Computational redesign of a minibinder against a bacterial tRNA adenosine deaminase

The most distinctive residue of this site is an arginine, a positive charge set in a loop beside small and nonpolar neighbors. It belongs to the tRNA-specific adenosine deaminase of a Clostridiales bacterium, an enzyme of the family that converts adenosine to inosine in transfer RNA. The binder is a minibinder of 66 residues. Structures and outcomes alike were computed, not measured, so "better" and "worse" below are predictions, and whether any of these designs really binds is unknown.

Target sequence: MNDRVDATCLERHEYWMREALAQAALAGDDVPVGAVVVKDGHVIARAHNERERTGSPLAHAEILAIERAAQALATRRLSGCTLYVTLEPCPMCAGALILSGIDLCVFGAYDAQYGCCGSVYALPMDAAFTHRVNCVGGILEGECTQMLSDFFAQRRQA
Starting binder sequence: QRIRISNAFDTREEGLEFVEELREEGYTDDADEAEAQVARSQREIDRNPSSVRYIQVSLEMELLAQ

Structure prediction before any mutation:
């Protein structure tokens, strides 16, 4: 649906990924991962990683964004929604995509260590599940990767 | 710029529509690979339909200049 390769669709993906990057920039001392959920051309929910701030090991940007979207739409099934996230979803968040009923996940940076939207595993579109989640990766990859690199470089210098 | 597209389709026809989009946008080699994946995926569905539910296409693409 929103996974076409024409220039107009790719430009729309970049637009929403910049919204996710803006959320990542608000993460403070947390790893700067940001997410937005979009439906019908509108942002339904925004979130960023909050593991350090809240002390919760599950407080990933994707989980918070999905929960907030479900609350905003008053439904547990996120049909017609696209998740934009600055870093490839881990195993937990890939599972959340499947269970939430989201149609499309668009991500920026790849995660060779924990990425489960095509790097380590390709969970969201595995043919065995009764719900499929299409994925597009690499949208604004350079910007998404740079924000992460800057964060970790600053920590090494400290 | 590289992107990764991982699509699942309910039917072979939907998969082939995506292949045609790739050709129309000038991604001819990617379209050939996708078409092979659609055919392979349909054969897997035919062999084990209770465990293989979707046509699957996964591509890593170098974007054409815009």
């Amino acid at each position: 649906m929103n996974d076409r390769v024409d220039a107009t669709c790719l430009e729309r993906h970049e637009y929403w990924m910049r919204e996710a990057l803006a959320q990542a920039a608000l993460a403070g001392d947390d790893v700067p991962v940001g997410a937005v959920v979009v439906k019908d051309g509108h942002v339904i929910a925004r979130a960023h990683n909050e593991r350090e701030r809240t002390g919760s090991p599950l407080a990933h940007a994707e989980i918070l964004a999905i929960e907030r979207a479900a609350q905003a739409l008053a439904t547990r099934r996120l049909s017609g929604c696209t998740l934009y996230v600055t870093l490839e979803p881990c195993p937990m968040c890939a599972g959340a995509l499947i269970l939430s009923g989201i149609d499309l996940c668009v991500f920026g940076a790849y995660d060779a260590q924990y990425g489960c939207c095509g790097s380590v595993y390709a969970l969201p579109m595995d043919a065995a599940f009764t719900h499929r989640v299409n994925c597009v990766g690499g949208i604004l990859e350079g910007e998404c990767t740079q924000m992460l690199s800057d964060f970790f470089a600053q920590r090494r210098q400290a | 710029q590289r992107i990764r597209i991982s699509n699942a389709f309910d039917t072979r026809e939907e998969g082939l529509e995506f292949v045609e989009e790739l050709r129309e946008e000038g991604y001819t080699d990617d379209a050939d690979e996708a078409e092979a994946q659609v055919a392979r995926s349909q054969r897997e569905i035919d062999r084990n339909p209770s465990s293989v539910r979707y046509i699957q296409v996964s591509l890593e693409m170098e974007l054409l200049a815009q």

That arginine is target Arg132. In the starting design, binder Asp10 formed a salt bridge with it and binder Tyr54 lay against it. Binder strand 1 (Arg4 to Ala8) ran along target strand residues 134 to 137, sharing backbone hydrogen bonds. Binder helix 1 faced the start of the target chain, where Val5 offers a nonpolar surface between the charged residues Arg4 and Asp6. Replacements were then tried in turn, each on the best design so far.

The first design carried one replacement, Ser6Leu, in the middle of strand 1. Modeling suggested that, upon Ser6Leu, the binder gained affinity for the target, and it became the best design so far. Ser6 had touched target Met125 and paired through its backbone with Cys135. Leu6 kept that pairing and lay against Cys117, Met125 and Cys135. The likely reason is that a larger, nonpolar side chain suits this largely nonpolar pocket better than a small polar one.

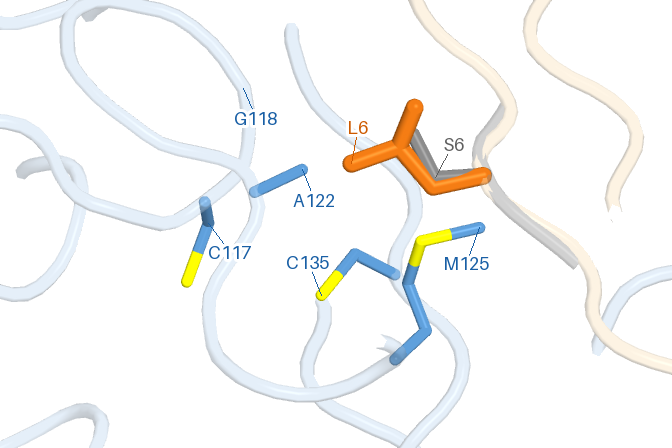
Close-up of Ser6Leu, with the old side chain in gray, the new one in orange and target residues Cys117, Gly118, Ala122, Met125 and Cys135 in blue. Only one of the repeated predictions is pictured each time, with dashes for its possible hydrogen bonds; the text follows the consensus of the predictions, so the two can differ.

The next design combined Ile3Glu on strand 1, Glu21Asp on helix 1, Tyr27Trp in a loop and Gln66Asn at the end of the chain. With all four applied, binding to the target is presumably much reduced, and the design was set aside. Ile3 had brushed several target residues, including Leu10 and Tyr110, and Tyr27 had rested on Val5. The model settled on no reliable arrangement for the variant, so its new contacts cannot be read. A charge in place of nonpolar Ile3 may have hurt, but the four replacements were not separated.

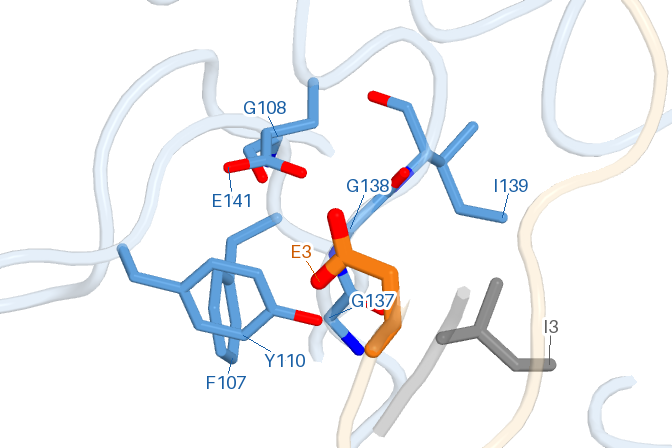
Close-up of Ile3Glu, laid onto the earlier design's pose, with target residues Phe107, Gly108, Tyr110, Gly137, Gly138, Ile139 and Glu141.

Asp29Glu, on helix 2, was tried alone. Computed against the best design so far, it came out flat for binding, and the best design stayed as it was. Neither the aspartate nor the glutamate had a steady contact with the target. The replacement also keeps the negative charge, so little change would be expected.

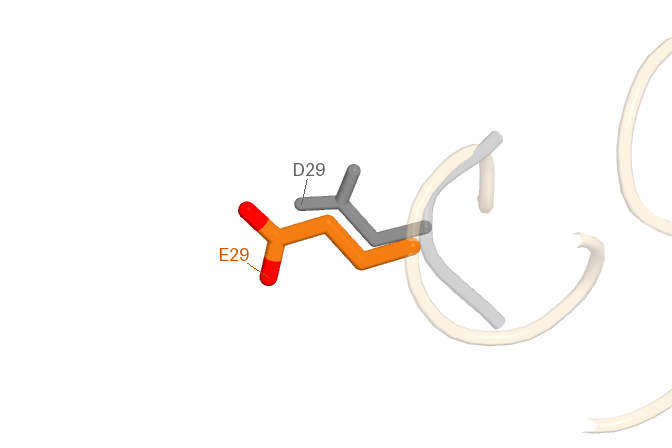
Close-up of Asp29Glu, where no target residue is close enough to be drawn.

Tyr27Met, in the loop after helix 1, was also a single replacement. It appears detrimental to binding in the predictions, and Tyr27 was kept. Both side chains lay against target Val5, so the direct contact survived. Elsewhere, Leu6 lost its contact with Cys117, and Arg53 and Tyr54 lost contacts with Ala127. Losing the aromatic ring may matter, but the contact at position 27 does not show how.

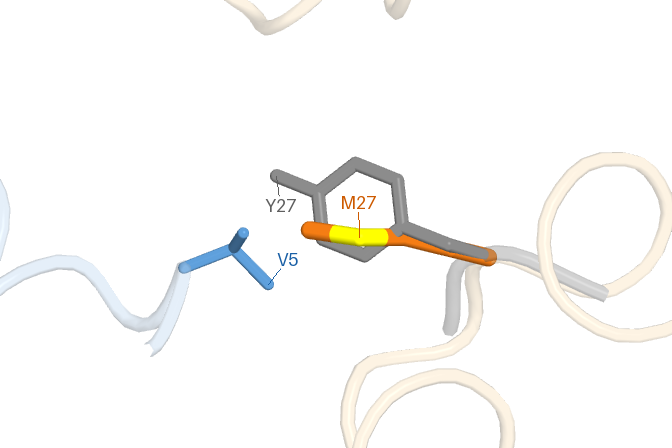
Close-up of Tyr27Met, with target residue Val5.

Glu21Gln, on helix 1, removed a negative charge and little else. In this model, Glu21Gln renders the binder less sticky toward the target, and Glu21 stayed for the time being. The glutamate had only grazed target Met1 and Arg4, and the glutamine had no steady contact. Ile5 also came away from Val5 and Val136, and Asn7 from Asn134. So slight a contact at position 21 does not account for the result.

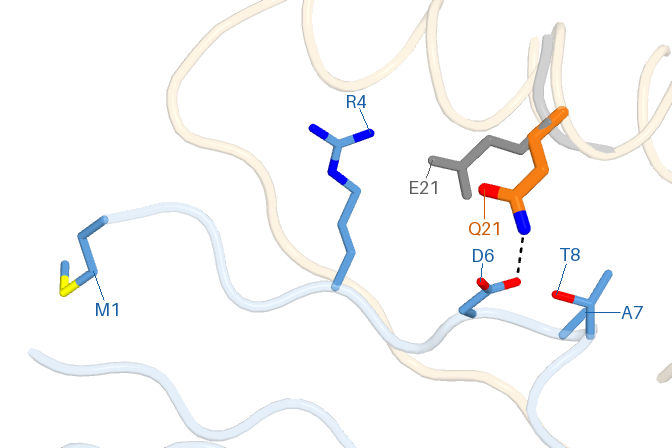
Close-up of Glu21Gln, with target residues Met1, Arg4, Asp6, Ala7 and Thr8.

Tyr54Leu fell in the loop facing Arg132. Modeling suggested that, upon Tyr54Leu, the binder lost affinity for the target, and the tyrosine was retained. Tyr54 had lain against Ala127, Phe129 and Arg132, and its side chain had hydrogen-bonded to the backbone of Phe129, Thr130 and His131. Leu54 only grazed Arg132, and the salt bridge between binder Asp10 and Arg132 disappeared too. Leucine has neither the ring nor the hydroxyl, which probably explains much of the loss.

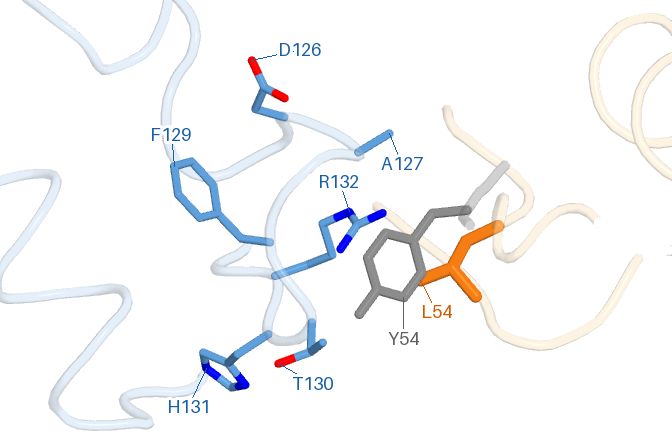
Close-up of Tyr54Leu, with target residues Asp126, Ala127, Phe129, Thr130, His131 and Arg132.

Four replacements came together in the next design: Arg4Gln on strand 1, Glu21Asp and Glu25Tyr on helix 1, and Leu63Gln near the end of the chain. With these applied, binding to the target is presumably much reduced, and none was carried forward. Arg4 had formed a salt bridge with target Glu88 and a side-chain hydrogen bond to Ser119. Gln4 had neither, though it kept its backbone bonds to Tyr110 and Gly137. Tyr25 moved onto Thr8, and Gln63 exchanged a nonpolar contact with Leu10 for a hydrogen bond to Glu14. An uncharged glutamine cannot replace the salt bridge, a plausible part of the loss, but the shares cannot be divided.

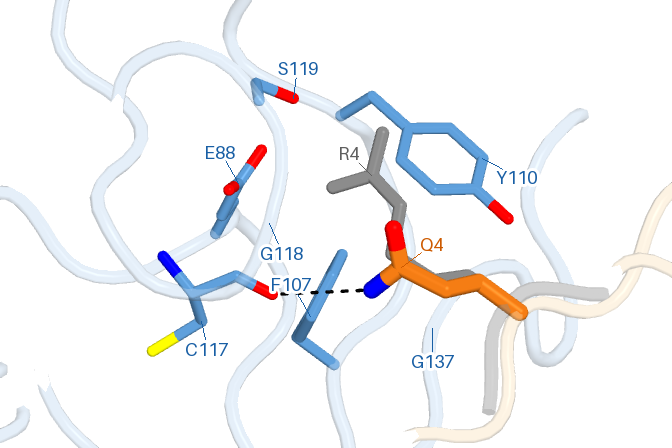
Close-up of Arg4Gln, with target residues Glu88, Phe107, Tyr110, Cys117, Gly118, Ser119 and Gly137.

The following design joined Glu21Gln on helix 1 with three loop replacements, Ser50Arg, Val52Pro and Tyr54Trp. Computed against the best design so far, the set came out positive for binding, and all four were carried forward. Trp54 lay against Ala127 and Arg132 but gave up the tyrosine's hydrogen bonds to the target backbone. Pro52 rested on Ala127, which Val52 had only grazed, and Gln21 now sat against target Arg4. Arg50 had no steady contact. Trp54 keeps a large aromatic surface beside Arg132, which may have helped, but no single replacement can be credited.

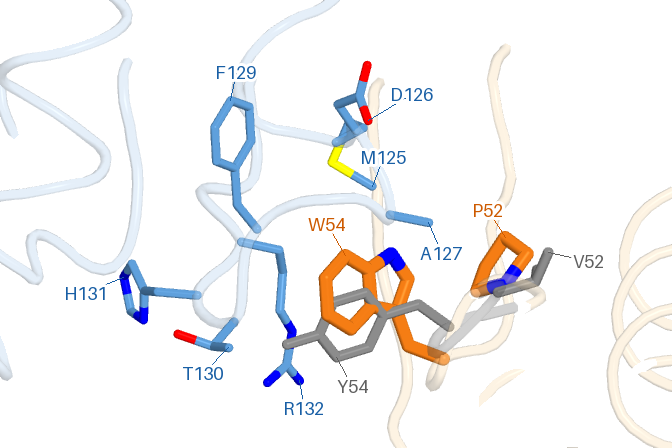
Close-up of Tyr54Trp and Val52Pro, with target residues Met125, Asp126, Ala127, Phe129, Thr130, His131 and Arg132.

Next came Arg2Lys and Ile3Met on strand 1, Gln21Arg on helix 1 and Pro52Glu in the loop. Together they appear strongly detrimental to binding in the predictions, and the best design was unchanged. Met3 gained a firmer hold on Val5, while Lys2 made much the same light contacts as Arg2. Glu52 only skimmed Ala127, where Pro52 had rested, and Arg21 lost most of its contact with target Arg4. Ile5 also left Val5 and Val136. Placing Arg21 near another arginine invites repulsion, one possible cause among four.

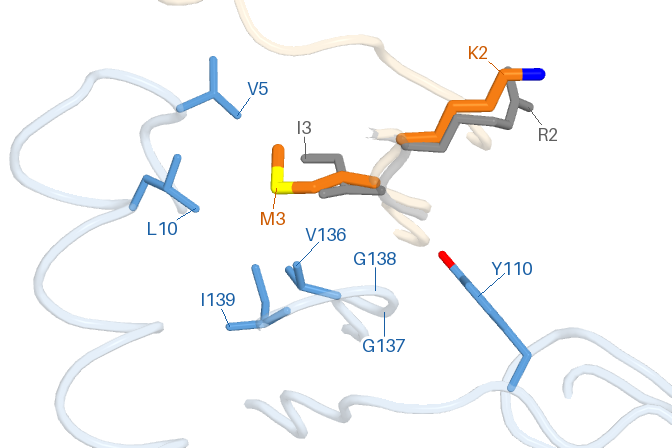
Close-up of Ile3Met and Arg2Lys, with target residues Val5, Leu10, Tyr110, Val136, Gly137, Gly138 and Ile139.

Another group comprised Leu6Thr on strand 1, Glu25Gly on helix 1, Pro52Ala in the loop and Met61Ala on strand 2. In this model, the group renders the binder far less sticky toward the target, and it was not kept. Thr6 held Met125 and the backbone pairing with Cys135 but lost the side-chain contacts with Cys117 and Cys135. Gly25 and Ala61 had no steady contact, although Met61 had covered Val5, and Ala52 only grazed Ala127. All four side chains became smaller or more polar, which probably thinned the interface, though this design does not say which mattered most.

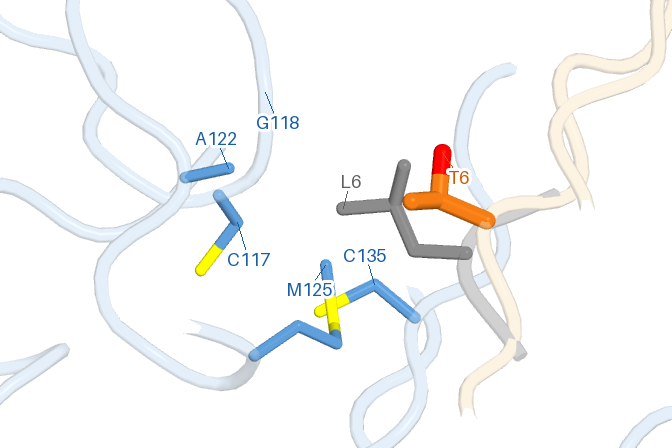
Close-up of Leu6Thr, with target residues Cys117, Gly118, Ala122, Met125 and Cys135.

Arg2Lys, Arg4Glu and Leu6Phe, all on strand 1, were then combined with Leu63Ser. Modeling suggested that, upon these replacements, the binder lost much of its affinity for the target, and the best design stood. No dependable placement emerged, so only the old contacts can be discussed. Arg4 had bridged to Glu88, and a glutamate there would set two negative charges against each other. That is a reasonable suspect, but Phe6 and Ser63 changed nonpolar contacts at the same time.

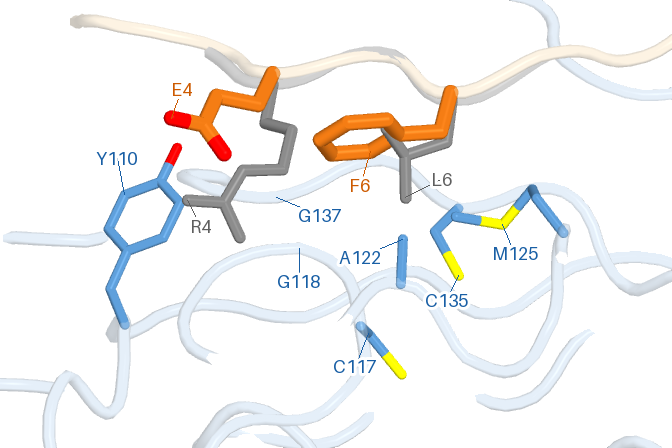
Close-up of Arg4Glu and Leu6Phe, with target residues Tyr110, Cys117, Gly118, Ala122, Met125, Cys135 and Gly137.

Three strand 1 replacements, Arg4Tyr, Ile5Leu and Leu6Ile, were joined by Pro52Leu in the loop. With these applied, binding to the target is presumably much reduced, and the earlier residues remained. Again the model gave no trustworthy position for the new side chains. Tyrosine has no positive charge to offer Glu88, which may account for part of the loss. The other three exchanged one nonpolar residue for another, and their separate effects are unknown.

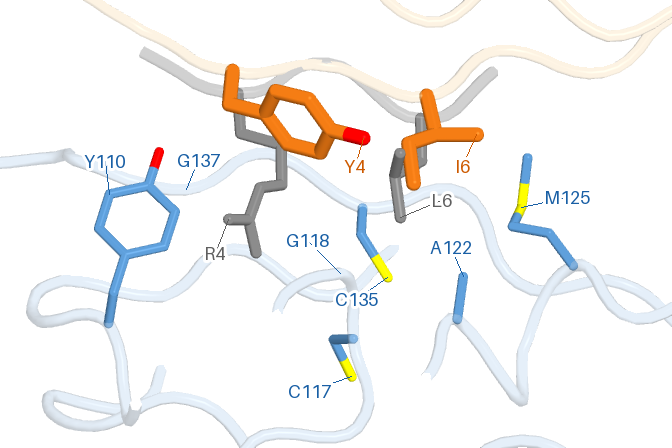
Close-up of Arg4Tyr and Leu6Ile, with target residues Tyr110, Cys117, Gly118, Ala122, Met125, Cys135 and Gly137.

Leu6Thr was then made by itself. Computed against the best design so far, it came out strongly negative for binding, and Leu6 stayed. As before, Thr6 kept Met125 and the backbone pairing but lost the side-chain contacts with Cys117 and Cys135. Neighboring Arg4 also lost its salt bridge with Glu88 and its hydrogen bond to Ser119. Since nothing else was altered, the loss belongs to this replacement, and threonine's smaller, more polar side chain is the likely reason.

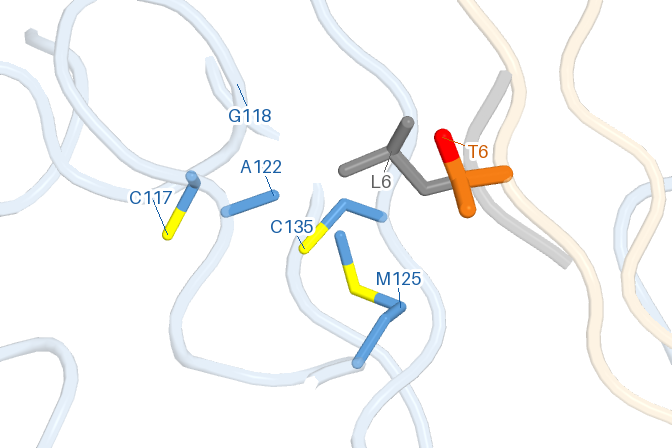
Close-up of Leu6Thr made alone, with target residues Cys117, Gly118, Ala122, Met125 and Cys135.

Gln21Ser shortened a side chain on helix 1. It appears inconsequential for binding in the predictions, and Gln21 was kept. Gln21 had lain against target Arg4, while Ser21 only grazed it. That contact evidently contributed little to the prediction.

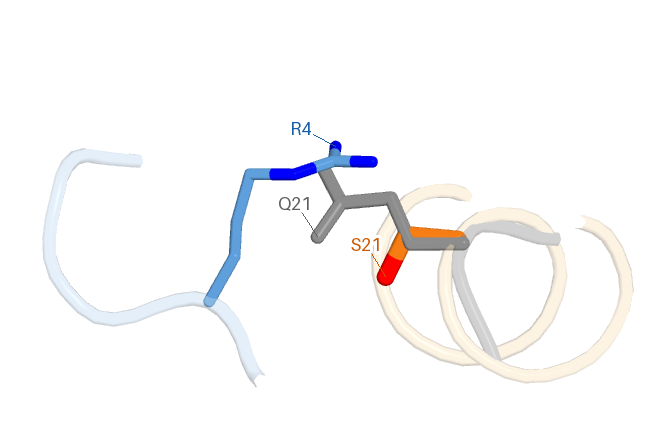
Close-up of Gln21Ser, with target residue Arg4.

Ala39Asp put a negative charge on helix 2. In this model, Ala39Asp renders the binder no more or less sticky toward the target, and the best design did not change. Neither residue had a steady contact with the target, which fits the flat result.

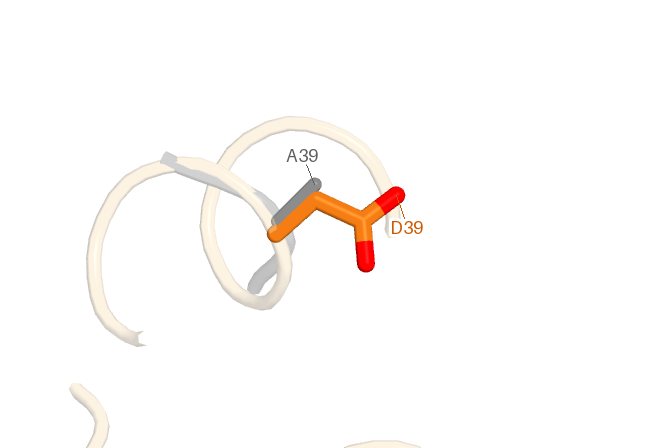
Close-up of Ala39Asp, where no target residue is close enough to be drawn.

The next design brought together Ala8Gly on strand 1, Glu25Leu on helix 1, and Ser58Thr and Met61Leu on strand 2. Modeling suggested that, upon this set, the binder gained affinity for the target, and it became the best design so far. Glu25 had lain close to target Asp6, two negative charges side by side. Leu25 removed that clash and also covered Val5. Leu61 stayed on Val5, and Phe18 joined it there. Gly8 gave up side-chain contacts with Met125 and Arg132 but had backbone hydrogen bonds to Arg132 and Asn134, and Thr58 had no steady contact. Relief of like charges is an attractive explanation, but the four were not tested apart.

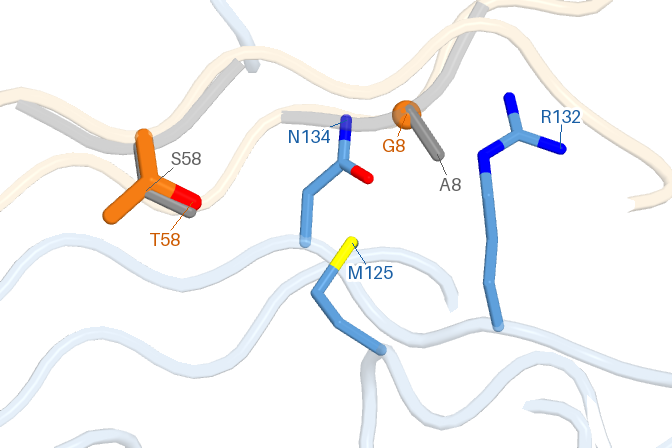
Close-up of Ala8Gly and Ser58Thr, with target residues Met125, Arg132 and Asn134.

Leu6Gln and Asn7Ser on strand 1 were combined with Asp10Glu in the following loop and Gln21Arg on helix 1. With these applied, binding to the target is presumably reduced, and none was adopted. Gln6 gained a side-chain hydrogen bond to the backbone of Cys117 but lost nonpolar contact with Cys117 and Cys135. Ser7 left Asp3, and Glu10 only grazed Arg132, losing the salt bridge despite its matching charge. Arg21 gained a salt bridge with Asp6, while Arg4 lost its own with Glu88. The polar Gln6 probably suits the pocket less well than leucine, though the blame may be shared.

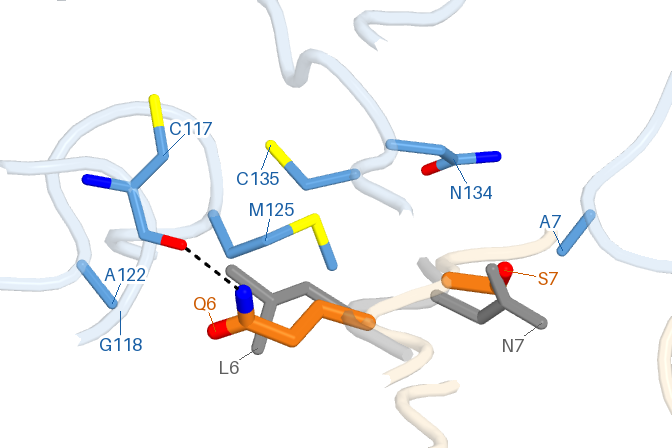
Close-up of Leu6Gln and Asn7Ser, with target residues Ala7, Cys117, Gly118, Ala122, Met125, Asn134 and Cys135.

Glu60Asp, on strand 2, shortened an acidic side chain. Computed against the best design so far, it came out flat for binding, and Glu60 was retained. The glutamate had only grazed target Tyr110, and the aspartate had no steady contact, so there was little to lose.

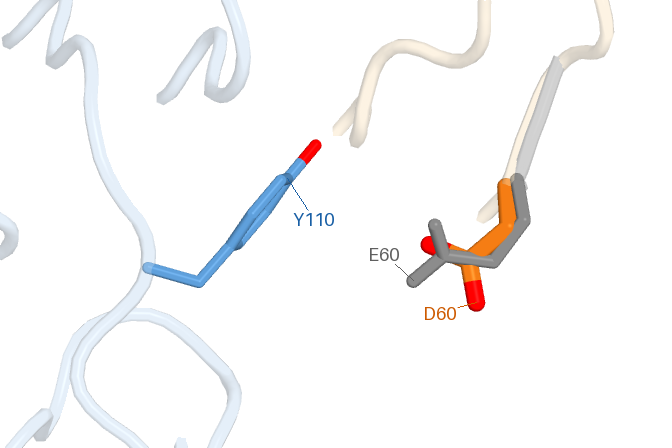
Close-up of Glu60Asp, with target residue Tyr110.

The overall best was therefore the design that brought in Ala8Gly, Glu25Leu, Ser58Thr and Met61Leu, on top of Ser6Leu and the set of Glu21Gln, Ser50Arg, Val52Pro and Tyr54Trp. It was predicted to be far better than the starting design.

Final binder sequence: QRIRILNGFDTREEGLEFVEQLRELGYTDDADEAEAQVARSQREIDRNPRSPRWIQVTLELELLAQ

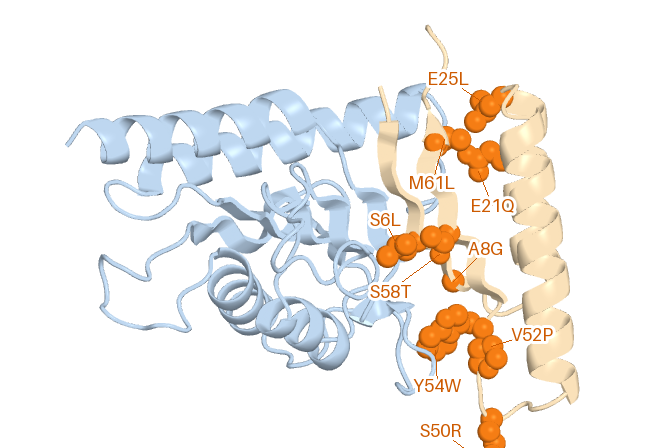
The whole final complex, with the target in pale blue, the binder in pale orange and the side chains that differ from the start as orange spheres.

What the predictions favor is a binder that fills the nonpolar parts of this site and answers its charges. Position 6 is the clearest case: leucine, against Cys117, Met125 and Cys135, was favored over both serine and threonine in single replacements. Glutamine, phenylalanine and isoleucine there appeared only in losing combinations, so they remain less certain. Position 4 seems to want arginine, which reaches Glu88 and Ser119; every design without it fared far worse, but always with other changes. Position 54 calls for a large aromatic residue beside Ala127 and Arg132. Leucine there was worse on its own, while tryptophan came in with a winning set.

Around Val5, the best design used Ile5, Phe18, Leu25 and Leu61, with Leu63 on Leu10, which points to nonpolar side chains. At position 25 an acid beside Asp6 looks best avoided, although leucine's benefit was never isolated. Asp10 is worth keeping for its salt bridge with Arg132, since glutamate lost that contact within a losing set. Position 21 depends on its surroundings: glutamine was worse alone in an earlier design, yet was part of a later gain, and serine then did equally well. Positions 29, 39 and 60 tolerated their single replacements and offer little leverage. The main things to avoid are small or polar residues at position 6, loss of the positive charge at position 4 and loss of the aromatic ring at position 54.